The target is a bacterial leucine-rich repeat domain-containing protein.

Target sequence: MKSLECYIKNIGLEESHQINLLESDASGGNISRATIDKLAEAKDKYILTISGLRQDTFEYLISTYGHLFRVINFWKCPRVEDLSAIESLKNIEFITYFWNQKVTKLWDFKCTPKLKGLSFEDFTKLHDLNDLAAASSLEELEFGDKVWAKYNAKSLDPISNLSQLRRLSFSAKKIEDQRIEPLAELQSLEELEFPGNLFSTEQVAWLKARLPDGLKSEVLKPFWRIDSPLTISGKAKDTFIVGKRKPFLSSVADQNRIEKYVQEFDRRVAWFKNNPNKLPGDFA

Starting binder sequence: SKEILAKILKVALQLRNGQEAADILKDMGVDLKKVDIKALKEYAKEKGLDYNRKIQRFIFFLEMLQ

Every structure here is computed, and each gain, loss or neutral effect is an estimate rather than a measurement.

## Variant 1

Q: What does Lys10→Tyr/Val11→Leu do in the binder's first helix?

A: It is predicted to weaken binding, so the starting design remains the incumbent. Lys10 packs against target Ser228 and Leu230 and hydrogen-bonds to the Pro229 backbone. Tyrosine shifts toward target Ile226 and Asp227, where binder Gln14 loses contacts, suggesting that the ring crowds its neighbor. Leu11 meets target Leu230 just as valine does.

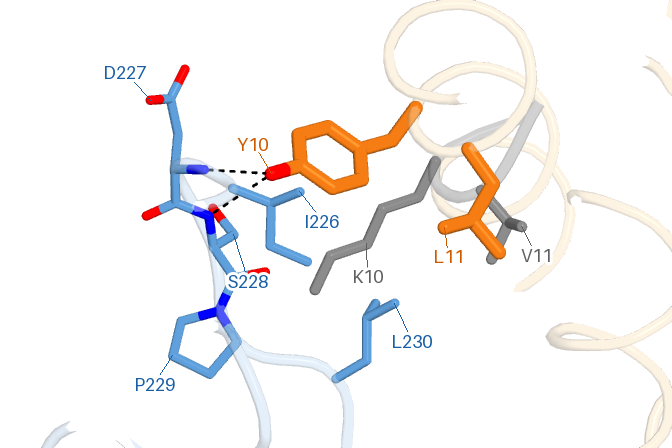
Lys10→Tyr/Val11→Leu by target Ile226 to Leu230, with old side chains gray, new ones orange and target residues blue. The close-ups each come from a single predicted structure, whose polar contacts are dashed; the description keeps to bonds found in a majority of the models.

## Variant 2

Q: How does Gly18→Ala/Phe61→Tyr, in helices 2 and 4, compare?

A: Predicted affinity is higher, and this becomes the incumbent. Alanine trades glycine's backbone hydrogen bond with target Val147 for packing on that residue, while Tyr61 keeps phenylalanine's contacts with target Val147 and Trp148. Binder Asn17 and Gln19 gain hydrogen bonds to this loop's backbone, so a snugger fit may explain the improvement.

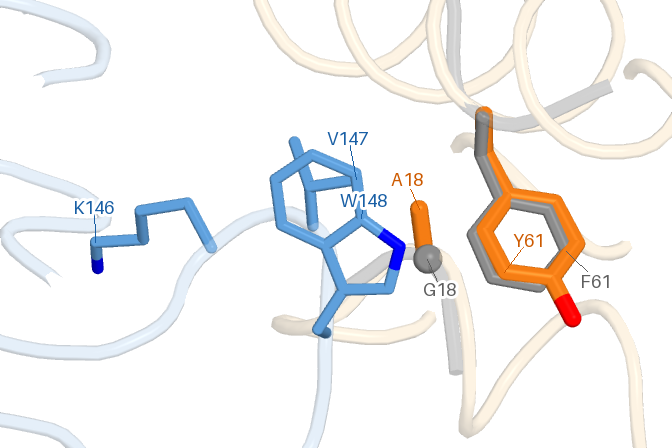
Gly18→Ala/Phe61→Tyr with target Lys146, Val147 and Trp148.

## Variant 3

Q: What follows from Leu15→His/Arg53→Ser?

A: The variant is predicted to bind worse and is dropped. In the loop after helix 1, histidine still meets target Phe240, but is more polar than leucine and may suit that ring less well. Serine in helix 4 gives up arginine's faint contact with target Trp75. Binder Lys10 and Gln14 also lose some contacts.

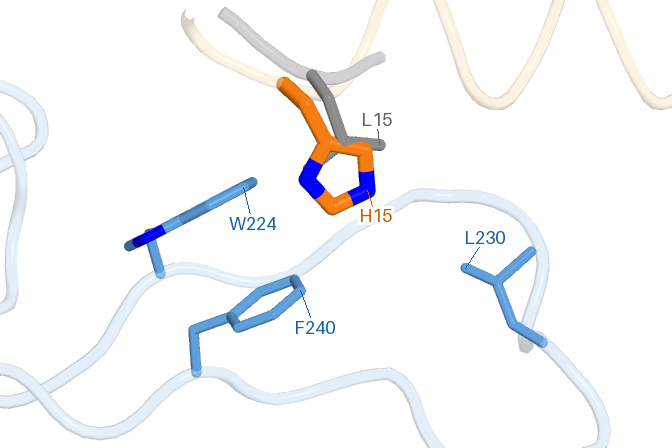
Leu15→His near target Trp224, Leu230 and Phe240.

## Variant 4

Q: Does Arg16→Glu/Tyr61→Trp make a difference?

A: Predicted binding is about the same, and the incumbent stays. Reversing the charge at loop position 16 exchanges a hydrogen bond to the target's Phe194 backbone for a salt bridge with its Lys146, perhaps an even trade. Trp61 keeps target Val147 but loses Trp148.

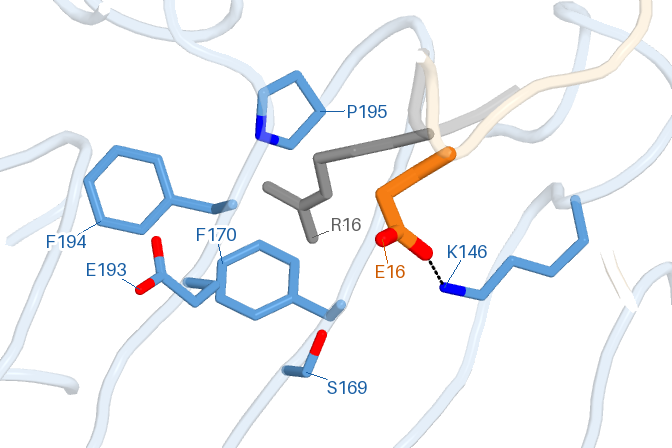
Arg16→Glu among target Lys146, Glu193, Phe194 and Pro195.

## Variant 5

Q: What happens with Asn17→Thr/Ala18→Ser, at the entry to helix 2?

A: It comes out ahead in the prediction and is carried forward. Threonine replaces asparagine's hydrogen bonds to the target backbone with packing on Asp145 and Lys146. Serine keeps alanine's contacts and restores the backbone hydrogen bond with target Val147. These small side chains may seat the binder better against the loop, though their contributions cannot be separated.

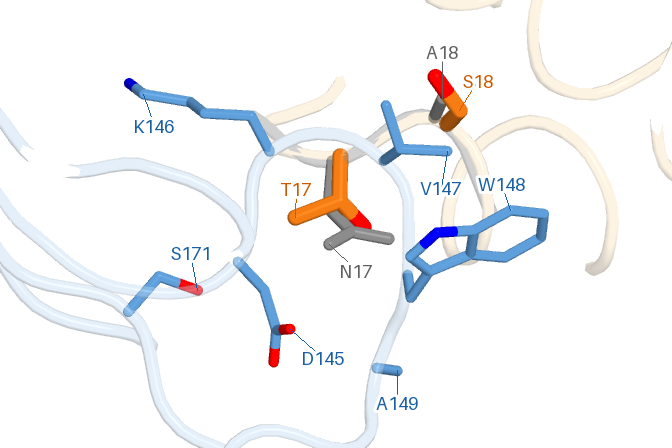
Asn17→Thr/Ala18→Ser beside target Asp145 to Ala149.

## Variant 6

Q: How does Lys10→Phe/Ser18→Ala fare?

A: Predicted binding is weaker, so neither edit is kept. Phenylalanine preserves the packing on target Ser228 and Leu230 but cannot supply lysine's hydrogen bond to the Pro229 backbone. Binder Gln14 loses target Ser228, so a ring at position 10 again seems to disturb it. Ala18 retains serine's contacts.

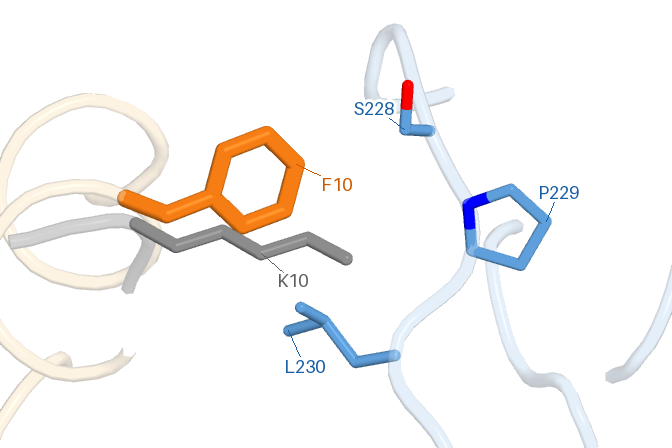
Lys10→Phe with target Ser228, Pro229 and Leu230.

## Variant 7

Q: What is the effect of Arg57→Phe/Phe60→Trp in helix 4?

A: Predicted affinity is far lower, and the incumbent stands. Phe57 adds packing on target Trp75 but forfeits arginine's salt bridge with Glu121. Trp60 meets the same target residues as phenylalanine: Lys76, Phe98, Trp99 and Val147. Farther away, binder Lys10 loses its usual contacts, hinting that the added bulk shifts the whole binder.

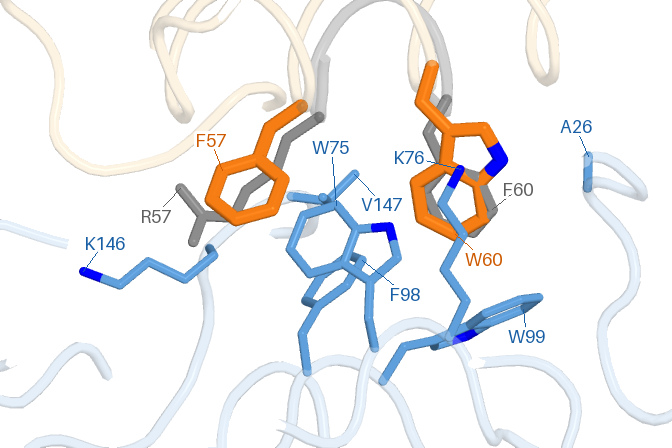
Arg57→Phe/Phe60→Trp against target Trp75, Lys76, Phe98, Trp99 and Val147.

## Variant 8

Q: Where does Ser18→Ala/Phe60→Lys leave the design?

A: It comes out far behind in the prediction and is discarded. Lysine abandons the largely hydrophobic patch that Phe60 covers, only grazing target Val147 and Trp148, while Ala18 loses Val147. Since an earlier incumbent carried Ala18, replacing the ring with a flexible, charged chain is the likelier cause.

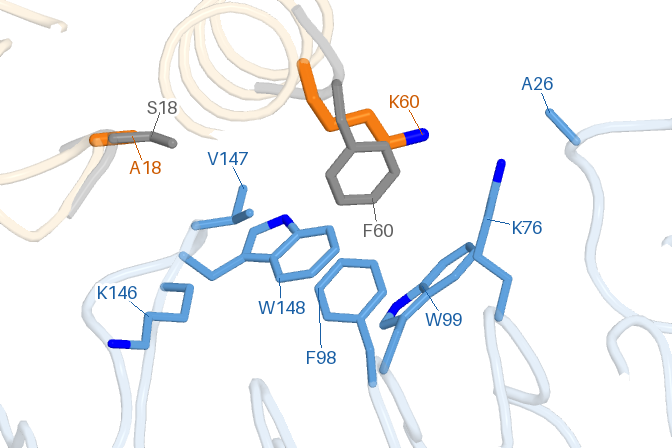
Ser18→Ala/Phe60→Lys with target Lys76, Phe98, Trp99 and Lys146 to Trp148.

## Variant 9

Q: What about Arg57→Met/Tyr61→Trp?

A: Predicted affinity is essentially unchanged, as is the incumbent. Methionine retains arginine's packing on target Phe98, Lys146 and Val147 and adds Trp75. Binder Arg53 takes over the salt bridge with target Glu121, which may compensate for the lost charge. Trp61 keeps tyrosine's partners.

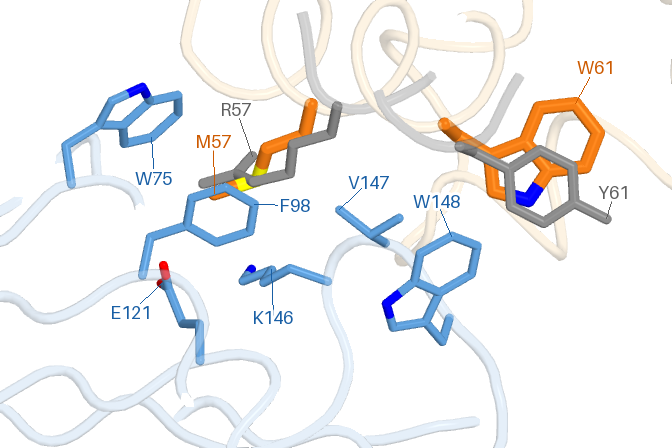
Arg57→Met/Tyr61→Trp with target Trp75, Phe98, Glu121, Val147 and Trp148.

## Variant 10

Q: Does Asp27→Thr/Tyr61→Trp alter binding?

A: It comes out level in the prediction and is not adopted. Either residue at position 27, in helix 2, only brushes target Ile232. Trp61 again packs on target Val147 and Trp148, so the larger ring appears to offer nothing extra.

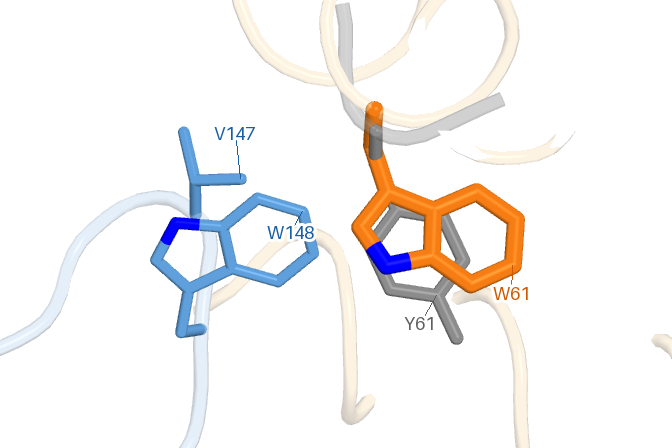
Tyr61→Trp beside target Val147 and Trp148.

## Variant 11

Q: What results from Lys10→Gln/Leu15→Ala?

A: The pair is predicted to weaken binding and is set aside. Glutamine makes only glancing contact with target Ser228 and Pro229, and alanine seems too short to reach Phe240 as leucine does. Binder Val11 also loses target Leu230, suggesting that this side of the interface loosens.

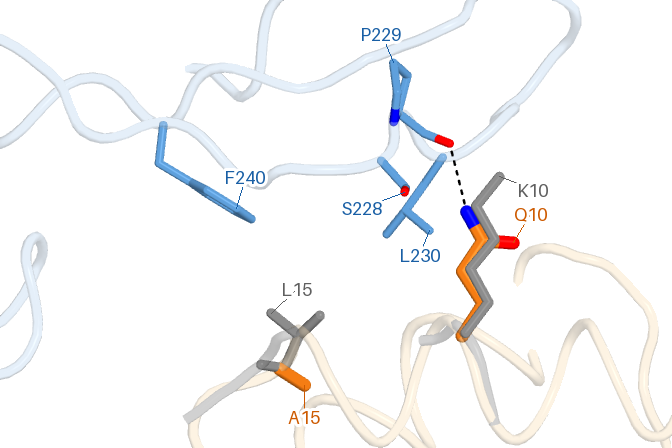
Lys10→Gln/Leu15→Ala near target Ser228, Pro229, Leu230 and Phe240.

## Variant 12

Q: How does the design respond to Gln19→Ile/Phe60→Tyr?

A: It is predicted to bind far worse, leaving the incumbent in place. Ile19, in helix 2, preserves glutamine's contacts with target Val147 to Ala149. Tyr60 loses target Val147 but keeps phenylalanine's other partners. Its hydroxyl may fit poorly, though such modest contact changes do not explain so large a drop.

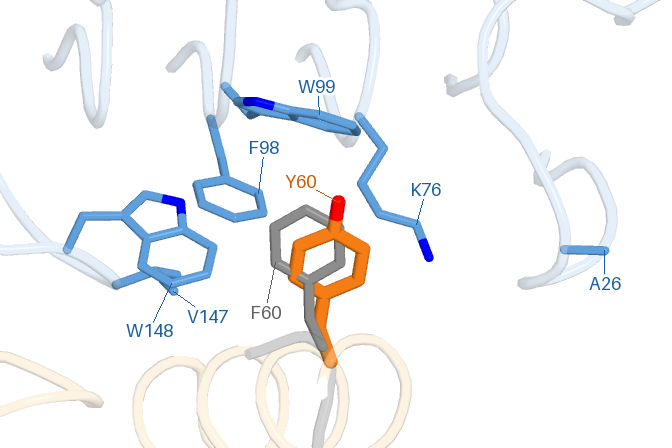
Phe60→Tyr among target Lys76, Phe98, Trp99, Val147 and Trp148.

## Variant 13

Q: What does Arg57→Tyr/Leu65→Glu do in helix 4?

A: Predicted binding is stronger, making this the incumbent. Tyrosine keeps arginine's packing, adds target Trp75 and replaces the Glu121 salt bridge with a hydrogen bond, a combination suited to a site both aromatic and polar. Glu65 hydrogen-bonds to target Trp148, whereas leucine has no lasting contact. Binder Phe60 also regains that tryptophan. Either edit could account for the gain.

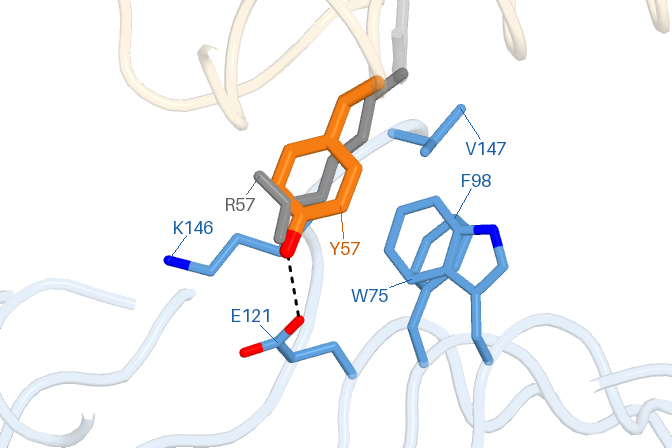
Arg57→Tyr with target Trp75, Phe98, Glu121, Lys146 and Val147.

## Variant 14

Q: How does Lys10→Ile/Ile24→Phe compare?

A: The prediction shows little difference, so the incumbent is retained. Ile10 loses lysine's hold on target Ser228 to Leu230. In helix 2, Phe24 packs against target Leu230 and Phe248, which isoleucine only skims. The new hydrophobic packing may offset the loss.

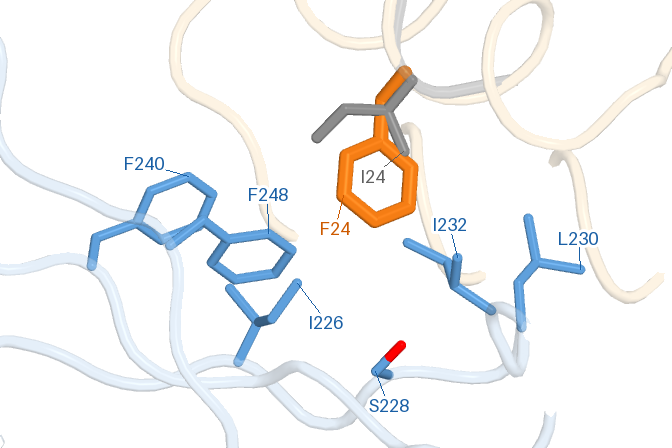
Ile24→Phe near target Leu230, Ile232, Phe240 and Phe248.

## Variant 15

Q: What comes of Thr17→Asn/Tyr61→Leu?

A: Predicted affinity is lower, and the edits are dropped. Asparagine swaps threonine's packing for hydrogen bonds to the backbone of target Asp145 and Trp148, while binder Ser18 loses its backbone bond with target Val147. Leu61 still meets target Val147 and Trp148, but may cover them less well than a ring.

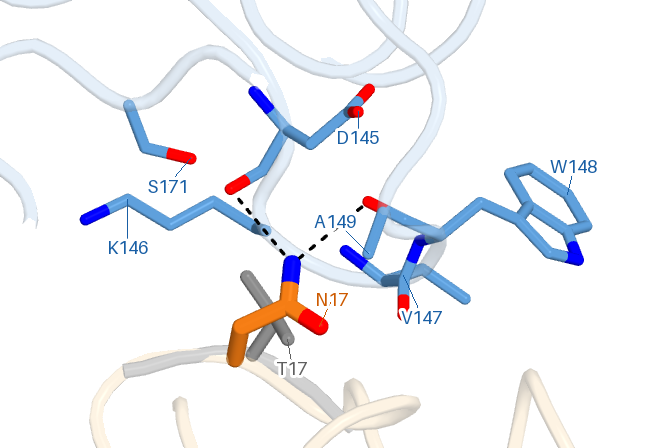
Thr17→Asn beside target Asp145 to Ala149.

## What the predictions favor

The best design is variant 13, which differs from the start by Asn17→Thr/Gly18→Ser/Arg57→Tyr/Phe61→Tyr/Leu65→Glu. It is predicted to bind far better, with a confidently modelled interface.

Final binder sequence: SKEILAKILKVALQLRTSQEAADILKDMGVDLKKVDIKALKEYAKEKGLDYNRKIQYFIFYLEMEQ

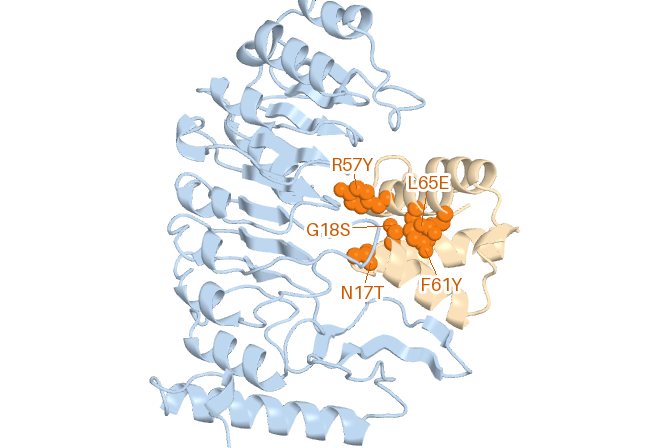
The final complex, target pale blue and binder pale orange, with side chains that differ from the start as orange spheres.

Because edits come in pairs, preferences at single positions are inferences. Against the target's Asp145 to Ala149 loop, the predictions favor small residues, binder Thr17 and Ser18, with the backbone at 18 and 19 hydrogen-bonding to the target's.

On helix 4, they favor phenylalanine at 60, against target Phe98 and Trp99; every variant with tryptophan, lysine or tyrosine there is predicted to bind far worse. Position 57 suits tyrosine, which both packs and bonds to target Glu121. Position 61 suits an aromatic ring, tyrosine or tryptophan, and 65 a hydrogen-bond acceptor such as glutamate for target Trp148.

Along the target's Ile226 to Leu230 stretch, the predictions favor keeping binder Lys10, Val11 and Gln14, with hydrophobic Leu15 on target Phe240. Avoid rings at 10, and small or polar side chains at 15.